Interviewer: The target is the heterocyst frequency control protein PatD from Planktothrix, with this sequence: MLSKSTSQAIDQFQNTLKQLHTTLILVPFDSTDLKQTFQQAKVTFQTQIMGINESDFDPPVESKIQSYLTETHKQMRLLEMDLKFLQASHQSATFRTRLTQIQNRLDLLLSYGEAILKDV

The starting minibinder is: MSELMEFIELMKKQFRESEGDPTEEEIRALYYSTLKDLGLYSESIKERVKEEIEEFLKKYAEEQ

A model of the two together, with the target as the first chain:
């Protein structure tokens, strides 16, 4: 069973990811808005998610939280790299390929939060 | 494979897959700024990080 504060933190983070996802769908997107929206997601992750202590929960929940934290941390770092490379793209084909990769990564990140909020 | 080396290899892959062949200076700038933004760069690994990109650029130039 997730605590109310943990569920609220994950929900807030999910909202930042949804905002970023929306920004990437609404073409043309502003690179400054993209950077700001990603920065909000990054700050929310660092201040509210990375501080979650899985040992505060019983073993079945503890294991799910540990997996969530580990996989989400990995994907957030990959997302940061992807966004830097997207903004450095010179060619439209390269840009579109990198944009698709970012969209797939965001779908994955969103699925992690949806799973832990639903199953716990 | 260390997290540093994972990201370095992913960047090399992306550089090779770019259609617009970035300049060597553009590659270096993106490489270092990305590692710094990810928190994977420090003075203690400066020589290893430099070795990786300079070896890559030597081979990259040969492939062009």
């Amino acid at each position: 069973m997730l605590s109310k504060s943990t569920s609220q933190a994950i929900d807030q983070f999910q909202n930042t990811l949804k905002q970023l996802h929306t920004t990437l769908i609404l073409v043309p997107f502003d690179s400054t808005d993209l950077k700001q929206t990603f920065q909000q997601a990054k700050v929310t992750f660092q201040t509210q998610i990375m501080g979650i202590n899985e040992s505060d929960f019983d073993p079945p929940v503890e294991s799910k939280i540990q997996s969530y934290l580990t996989e989400t941390h990995k994907q957030m770092r990959l997302l940061e790299m992807d966004l830097k490379f997207l903004q450095a793209s010179h060619q439209s084909a390269t840009f579109r390929t990198r944009l698709t990769q970012i969209q797939n990564r965001l779908d994955l990140l969103l699925s992690y939060g949806e799973a832990i909020l639903k199953d716990v | 494979m260390s997290e540093l080396m994972e990201f370095i290899e992913l960047m090399k892959k992306q550089f090779r897959e770019s259609e617009g062949d970035p300049t060597e200076e553009e590659i270096r700038a993106l490489y270092y700024s990305t590692l710094k933004d990810l928190g994977l760069y420090s003075e203690s690994i400066k020589e290893r990080v430099k070795e990786e990109i300079e070896e890559f650029l030597k081979k990259y130039a040969e492939e062009q």

Designer: All the structures and binding outcomes here are computed from models of the complex, not measured.

Interviewer: What happens when the binder takes F15Y, L38S and L40V?

Designer: That mutant is expected to be a much weaker binder. Originally, F15 packs against the target's F85, L38 lies against its R77 and E80, and L40 only grazes R77. The mutant has no reliable placement on the target. Serine gives up leucine's hydrophobic surface, a plausible cost, but the mutations can't be separated. The starting design stays.

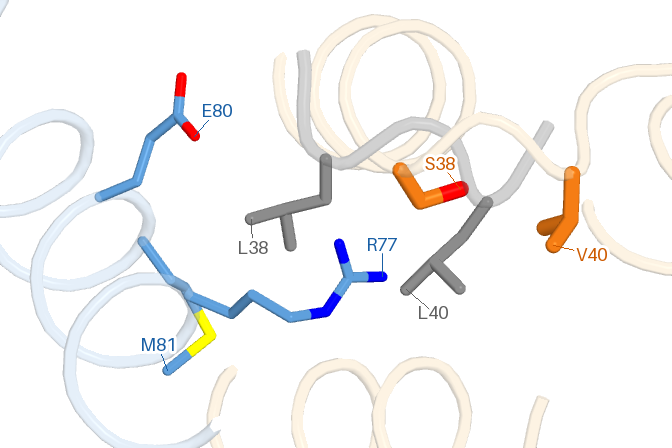
L38S and L40V are laid onto the earlier pose near target R77, E80 and M81, with old side chains gray, new ones orange and target residues blue. Each close-up shows one of several predicted models, with close polar atoms joined by dashes; a bond that most other predictions lack is treated as absent in the text.

Interviewer: What about E3Q and F7L, in the first helix?

Designer: Predicted binding is sharply reduced, so neither is kept. The binder's E3 forms a salt bridge with target R77, while F7 rests on R77, L78 and M81. Glutamine removes the charge and leucine replaces a broad ring. Loosening both holds on that arginine may be why the model finds no convincing pose.

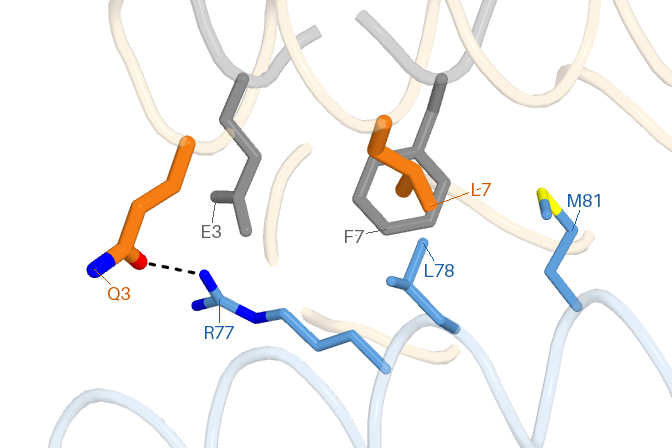
F7L and E3Q are shown with target R77, L78 and M81.

Interviewer: And M11I, P22L and D37A together?

Designer: This mutant comes out ahead in the prediction and becomes the best design so far. P22 had no steady contact, whereas L22 packs on target A88. Nearby, the binder's D21 now hydrogen-bonds to the backbone of target H90 and Q91. A37 gives up a salt bridge to target K84, but escapes the like charge of E80. I11 only brushes the target's M81 and F85, where methionine packed. A better-seated loop could explain the gain, though no mutation is isolated.

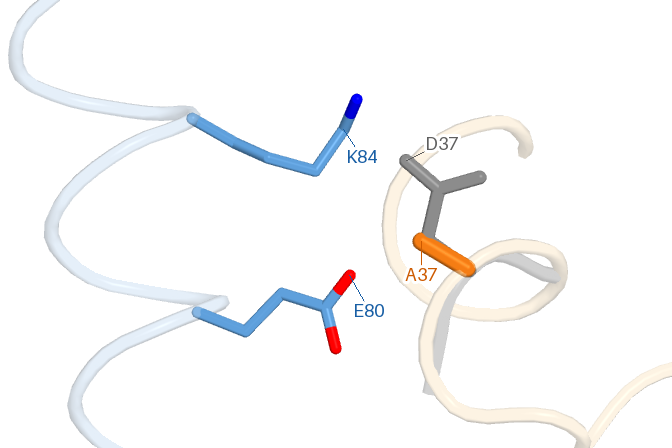
D37A is shown beside target E80 and K84.

Interviewer: Building on that, what do F15L, E17Q and S18T do?

Designer: Predicted binding is essentially unchanged, and they aren't carried forward. L15 still packs on target F85. Q17 trades a salt bridge with target R98 for hydrogen bonds to R98 and Q101, while T18 loses serine's hydrogen bond to R98 and leans on F85. The exchanges may roughly cancel.

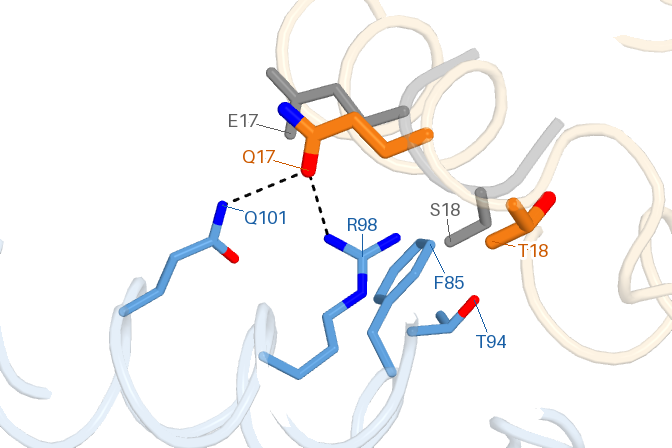
E17Q and S18T are shown with target F85, T94, R98 and Q101.

Interviewer: How about E3R, A37I and L38F?

Designer: They are predicted to weaken binding greatly, and are dropped. No dependable pose emerges. E3R puts a positive charge where the binder paired with target R77, which probably repels it. The other mutations add bulk where A37 meets target K84 and L38 meets R77, so crowding is also possible.

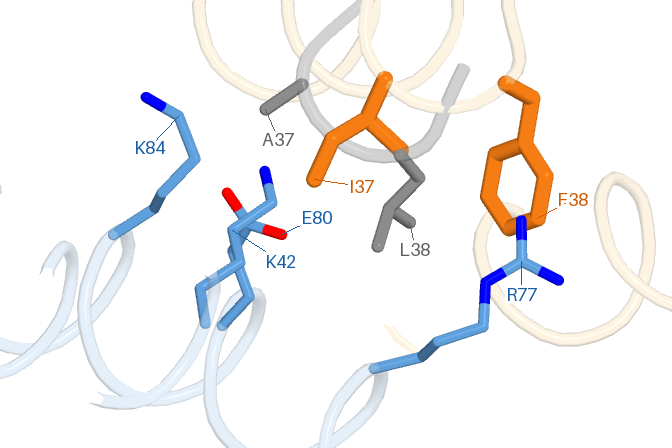
A37I and L38F are laid onto the earlier pose near target K42, R77, E80 and K84.

Interviewer: Suppose the aspartate returns, with A37D, S44K and K59E?

Designer: The prediction comes out about level, so A37 stays. D37 regains both the salt bridge to target K84 and the unfavorable closeness to E80, which may offset each other. Binder positions 44 and 59 make no steady contact in either form. This suggests D37A was not the main source of the earlier gain.

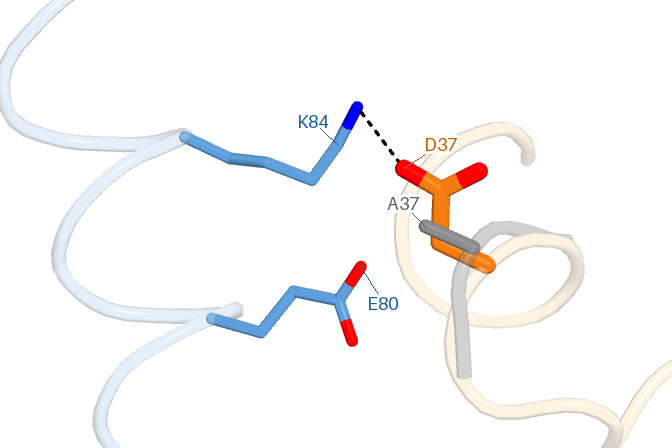
A37D is shown next to target E80 and K84.

Interviewer: What comes of F15V and E62A?

Designer: Predicted binding is improved, making this the best design so far. V15 packs on target F85 as phenylalanine did, and the binder's L22 now reaches that ring too. A37 gains a backbone hydrogen bond to target K42, while D21 and T34 lose packing on target T94 and K84, respectively. The smaller valine may let its neighbors settle around F85. Position 62 has no steady contact, but I can't exclude an indirect effect.

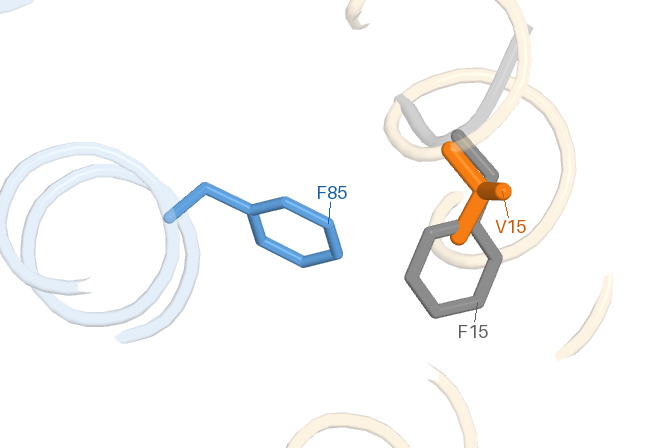
F15V is shown against target F85.

Interviewer: And swapping charges in the third helix, with E55K and K59E?

Designer: Predicted binding hardly moves, and the mutant isn't kept. Neither position holds a contact with the target before or after, and the overall charge is the same, so there is probably little for the target to sense.

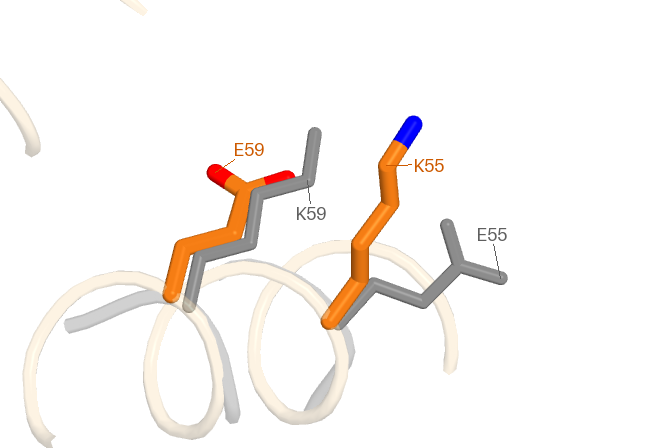
E55K and K59E are shown with no target residue close enough to draw.

Interviewer: What about K13Q with E47G?

Designer: This is expected to bind about as well as the best design so far, which stays. Both binder positions lack steady target contacts, with the old residues or the new. Glycine can destabilize a helix, but no cost is evident here.

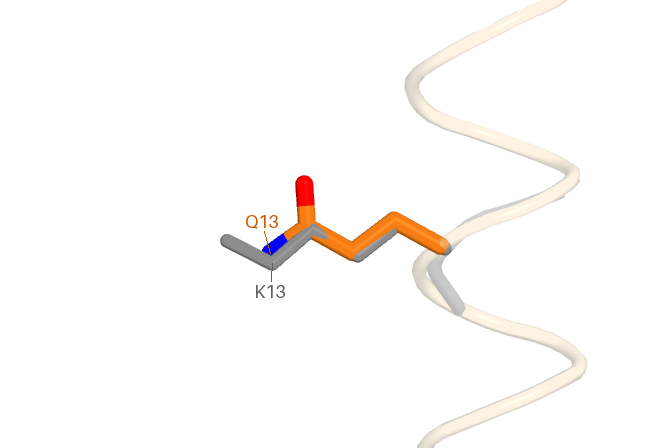
K13Q is shown with no target residue near enough to draw.

Interviewer: How does the binder fare with D21L and L38Y?

Designer: It falls far behind in the prediction, and both are discarded. D21 nestles against target S89, H90 and Q91, hydrogen-bonding to that loop's backbone, which a leucine side chain cannot do. Tyrosine also puts a large ring where L38 fits against target R77. Either could explain why no reliable pose remains.

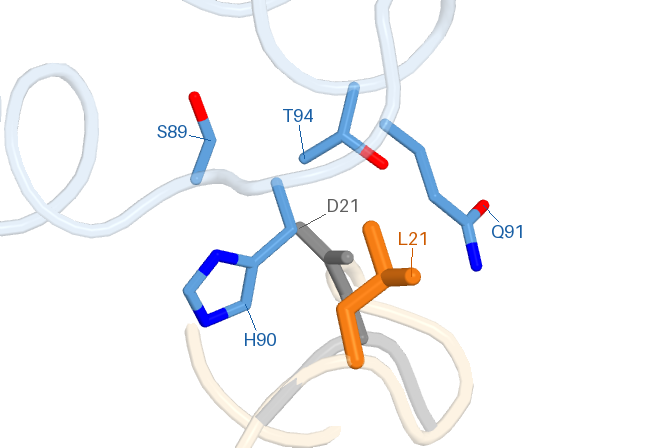
D21L is laid onto the earlier pose by target S89, H90, Q91 and T94.

Interviewer: And F7N with L38I?

Designer: That pair is predicted to weaken binding severely, so it goes no further. The binder's F7 and L38 both pack on target R77, and the mutant can't be placed with confidence. Asparagine is small and polar, while isoleucine branches close to the backbone. Both may be poorer partners for arginine's long side chain.

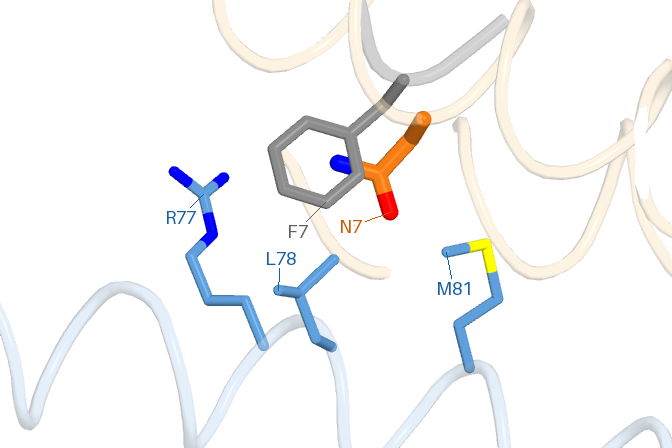
F7N is laid onto the earlier pose near target R77, L78 and M81.

Interviewer: What do D21N and L40W give?

Designer: A much weaker binder is expected, again without a trustworthy pose, and neither is retained. Asparagine resembles D21 in shape but lacks its charge, so it may accept hydrogen bonds from the backbone of target H90 and Q91 less well. However, L40 only skims target R77, and a bulky tryptophan there could disturb the interface or the binder's fold.

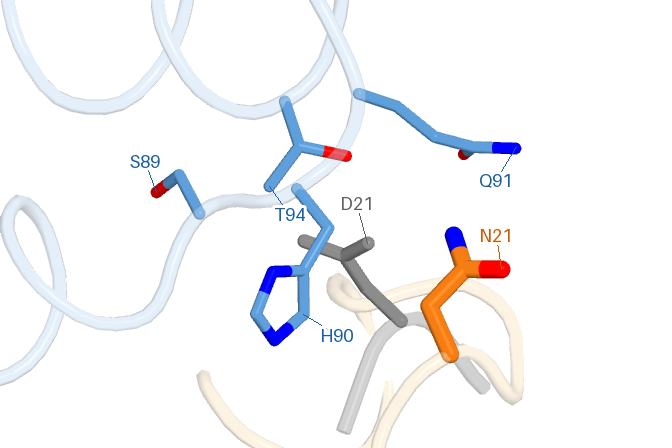
D21N is shown with target S89, H90, Q91 and T94.

Interviewer: What about S18L and L30I?

Designer: Predicted binding is greatly reduced, so they are left out. L18 packs on target F85, T94 and R98, but loses serine's hydrogen bond to R98. I30 keeps target K84 and F85 while losing A88, and the binder's L22 slips off F85. Threonine also lost that hydrogen bond without a net penalty, so I suspect disrupted packing around F85 and A88 matters more.

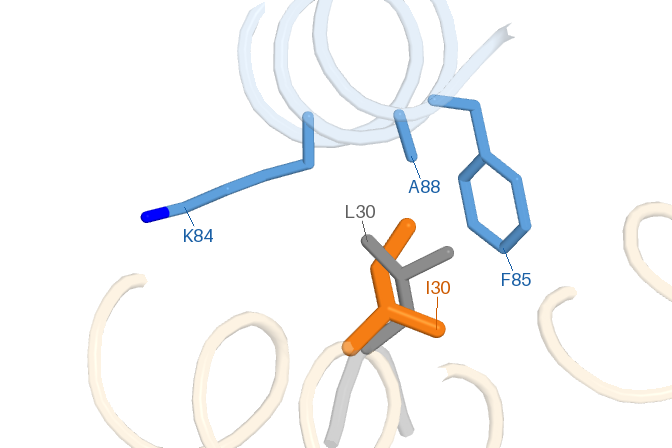
L30I is shown with target K84, F85 and A88.

Interviewer: And the combination of E3K, D21L and L38V?

Designer: It comes out far behind in the prediction and is set aside. Lysine replaces E3's attraction to target R77 with a like charge, valine shortens L38's reach toward the same arginine, and leucine removes D21's means of bonding to the target loop. With no credible pose, I can't apportion the loss.

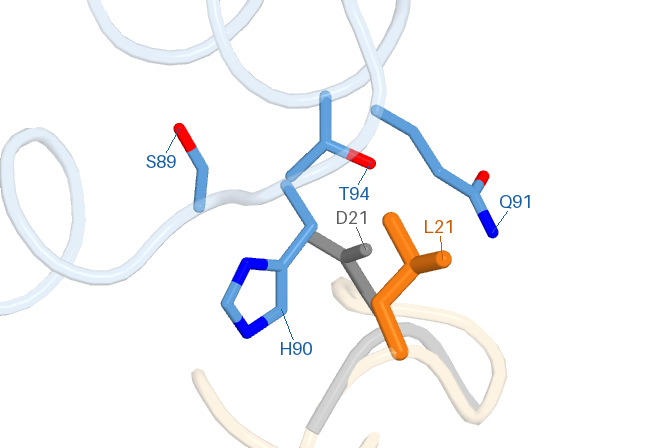
D21L is overlaid on the earlier pose beside target S89, H90, Q91 and T94.

Interviewer: What happens with D21E, E26K and L30V?

Designer: These are predicted to weaken binding substantially, and none is adopted. The longer E21 still bonds to the backbone of target H90, but loses the bond to Q91 and makes one to T94. K26 loses glutamate's hydrogen bond and packing with H90. V30 retains target F85 but no longer reaches K84 or A88. The grip on the target's helix end and loop appears to loosen.

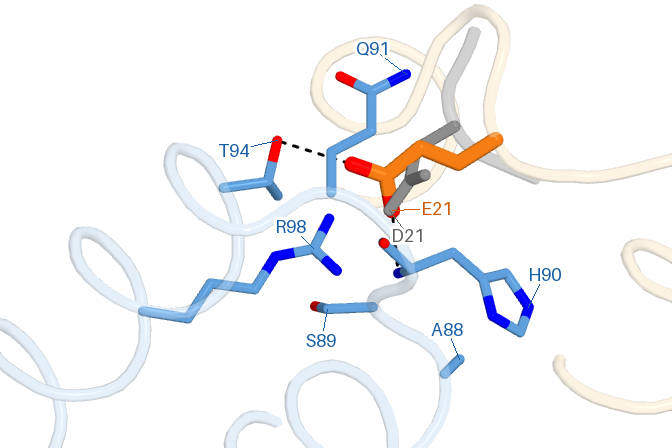
D21E is shown among target A88, S89, H90, Q91, T94 and R98.

Interviewer: How about E19K, Y31F and T34I?

Designer: This mutant is expected to be a stronger binder, and it becomes the best design so far. T34 packed only on target M81, whereas I34 spans M81, K84 and F85. The binder's S33 also regains a hydrogen bond to K84. Replacing a hydroxyl with more hydrocarbon suits this greasy patch. Positions 19 and 31 have no steady contact before or after, so T34I is the likeliest contributor, though it isn't tested alone.

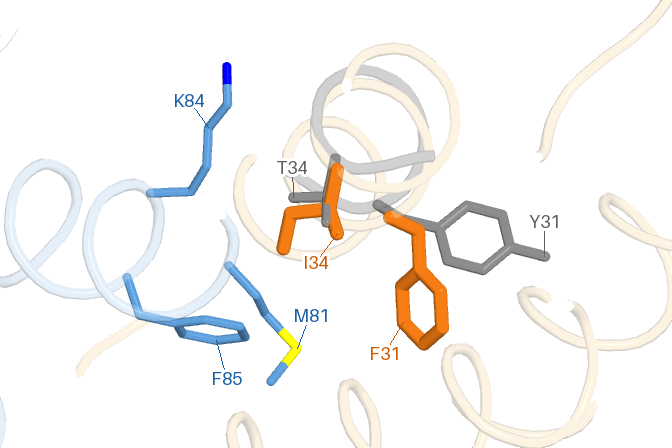
T34I and Y31F are shown with target M81, K84 and F85.

Interviewer: From there, what do D21F, A37L and L38V do?

Designer: Predicted binding drops steeply, so the best design so far stands. The model can't settle on a pose. Phenylalanine cannot supply D21's hydrogen bonds to the target loop, leucine may crowd the spot where A37 meets target K42 and E80, and valine offers R77 less surface than L38.

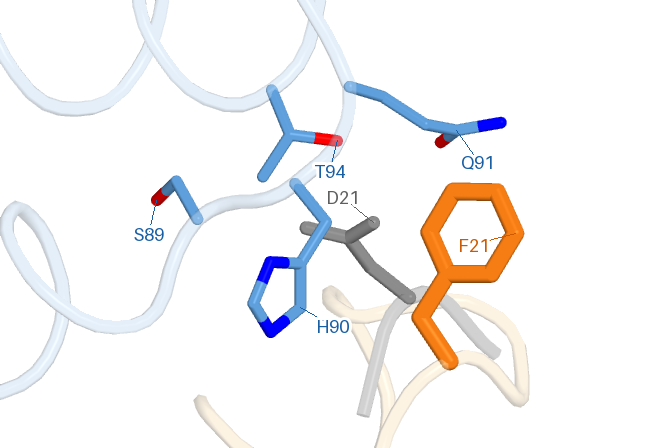
D21F is shown with target S89, H90, Q91 and T94.

Interviewer: And Q14L, E17Y and A37T?

Designer: They leave the binder far behind in the prediction, with no secure pose, and aren't kept. Q14 packs on target F85 and hydrogen-bonds to R98 through both side chain and backbone. Leucine removes the side-chain bond, a plausible cause. But tyrosine adds bulk where E17 lightly touches target R98 and Q101, and threonine adds a branch at 37, so those may contribute.

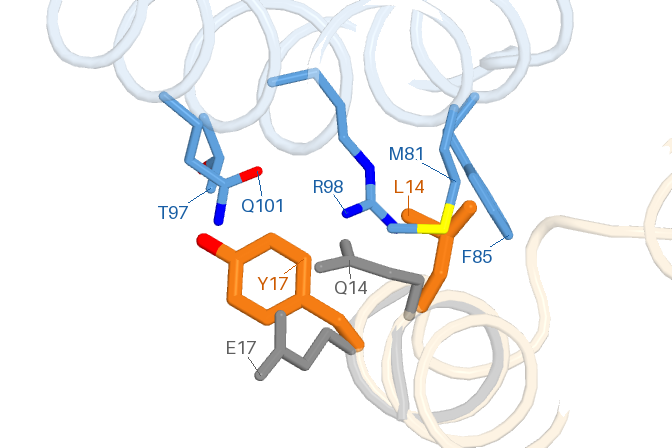
Q14L and E17Y are laid onto the earlier pose near target M81, F85, T97, R98 and Q101.

Interviewer: Which design is best overall?

Designer: The one carrying M11I, F15V, E19K, P22L, Y31F, T34I, D37A and E62A. It has a confidently modeled interface and is expected to be a much stronger binder than the start.

Its sequence is: MSELMEFIELIKKQVRESKGDLTEEEIRALFYSILKALGLYSESIKERVKEEIEEFLKKYAAEQ

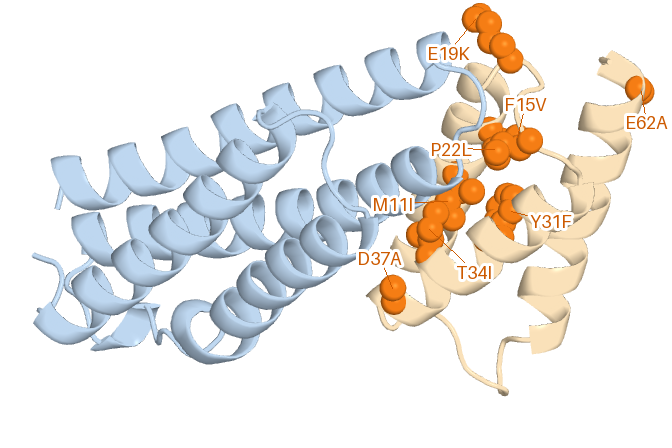
The whole final complex shows the target in pale blue and the binder in pale orange, with side chains that differ from the start as orange spheres.

Interviewer: So what does this target want from a binder?

Designer: The predictions favor a fitted hydrophobic center over the target's M81, F85 and A88, supplied by binder L10, I11, V15, L22, L30 and I34. Shape seems to matter more than size: valine serves well at 15, while mutants with isoleucine or valine at 30 fall behind.

At one edge, they favor meeting target R77 with an acid at 3, an aromatic ring at 7 and leucine at 38. At the other, they favor the short acidic D21 against the backbone of target H90 and Q91, E26 beside H90, and polar Q14 and S18 toward R98. Near target K84, binder S33 supplies a hydrogen bond, and position 37 accepts alanine or aspartate.

They argue against a positive charge at 3, replacing F7, D21 or L38, and branched side chains at 37, although each of those warnings comes from combined mutations. The tested changes to surface charges away from the interface appear to offer little on their own.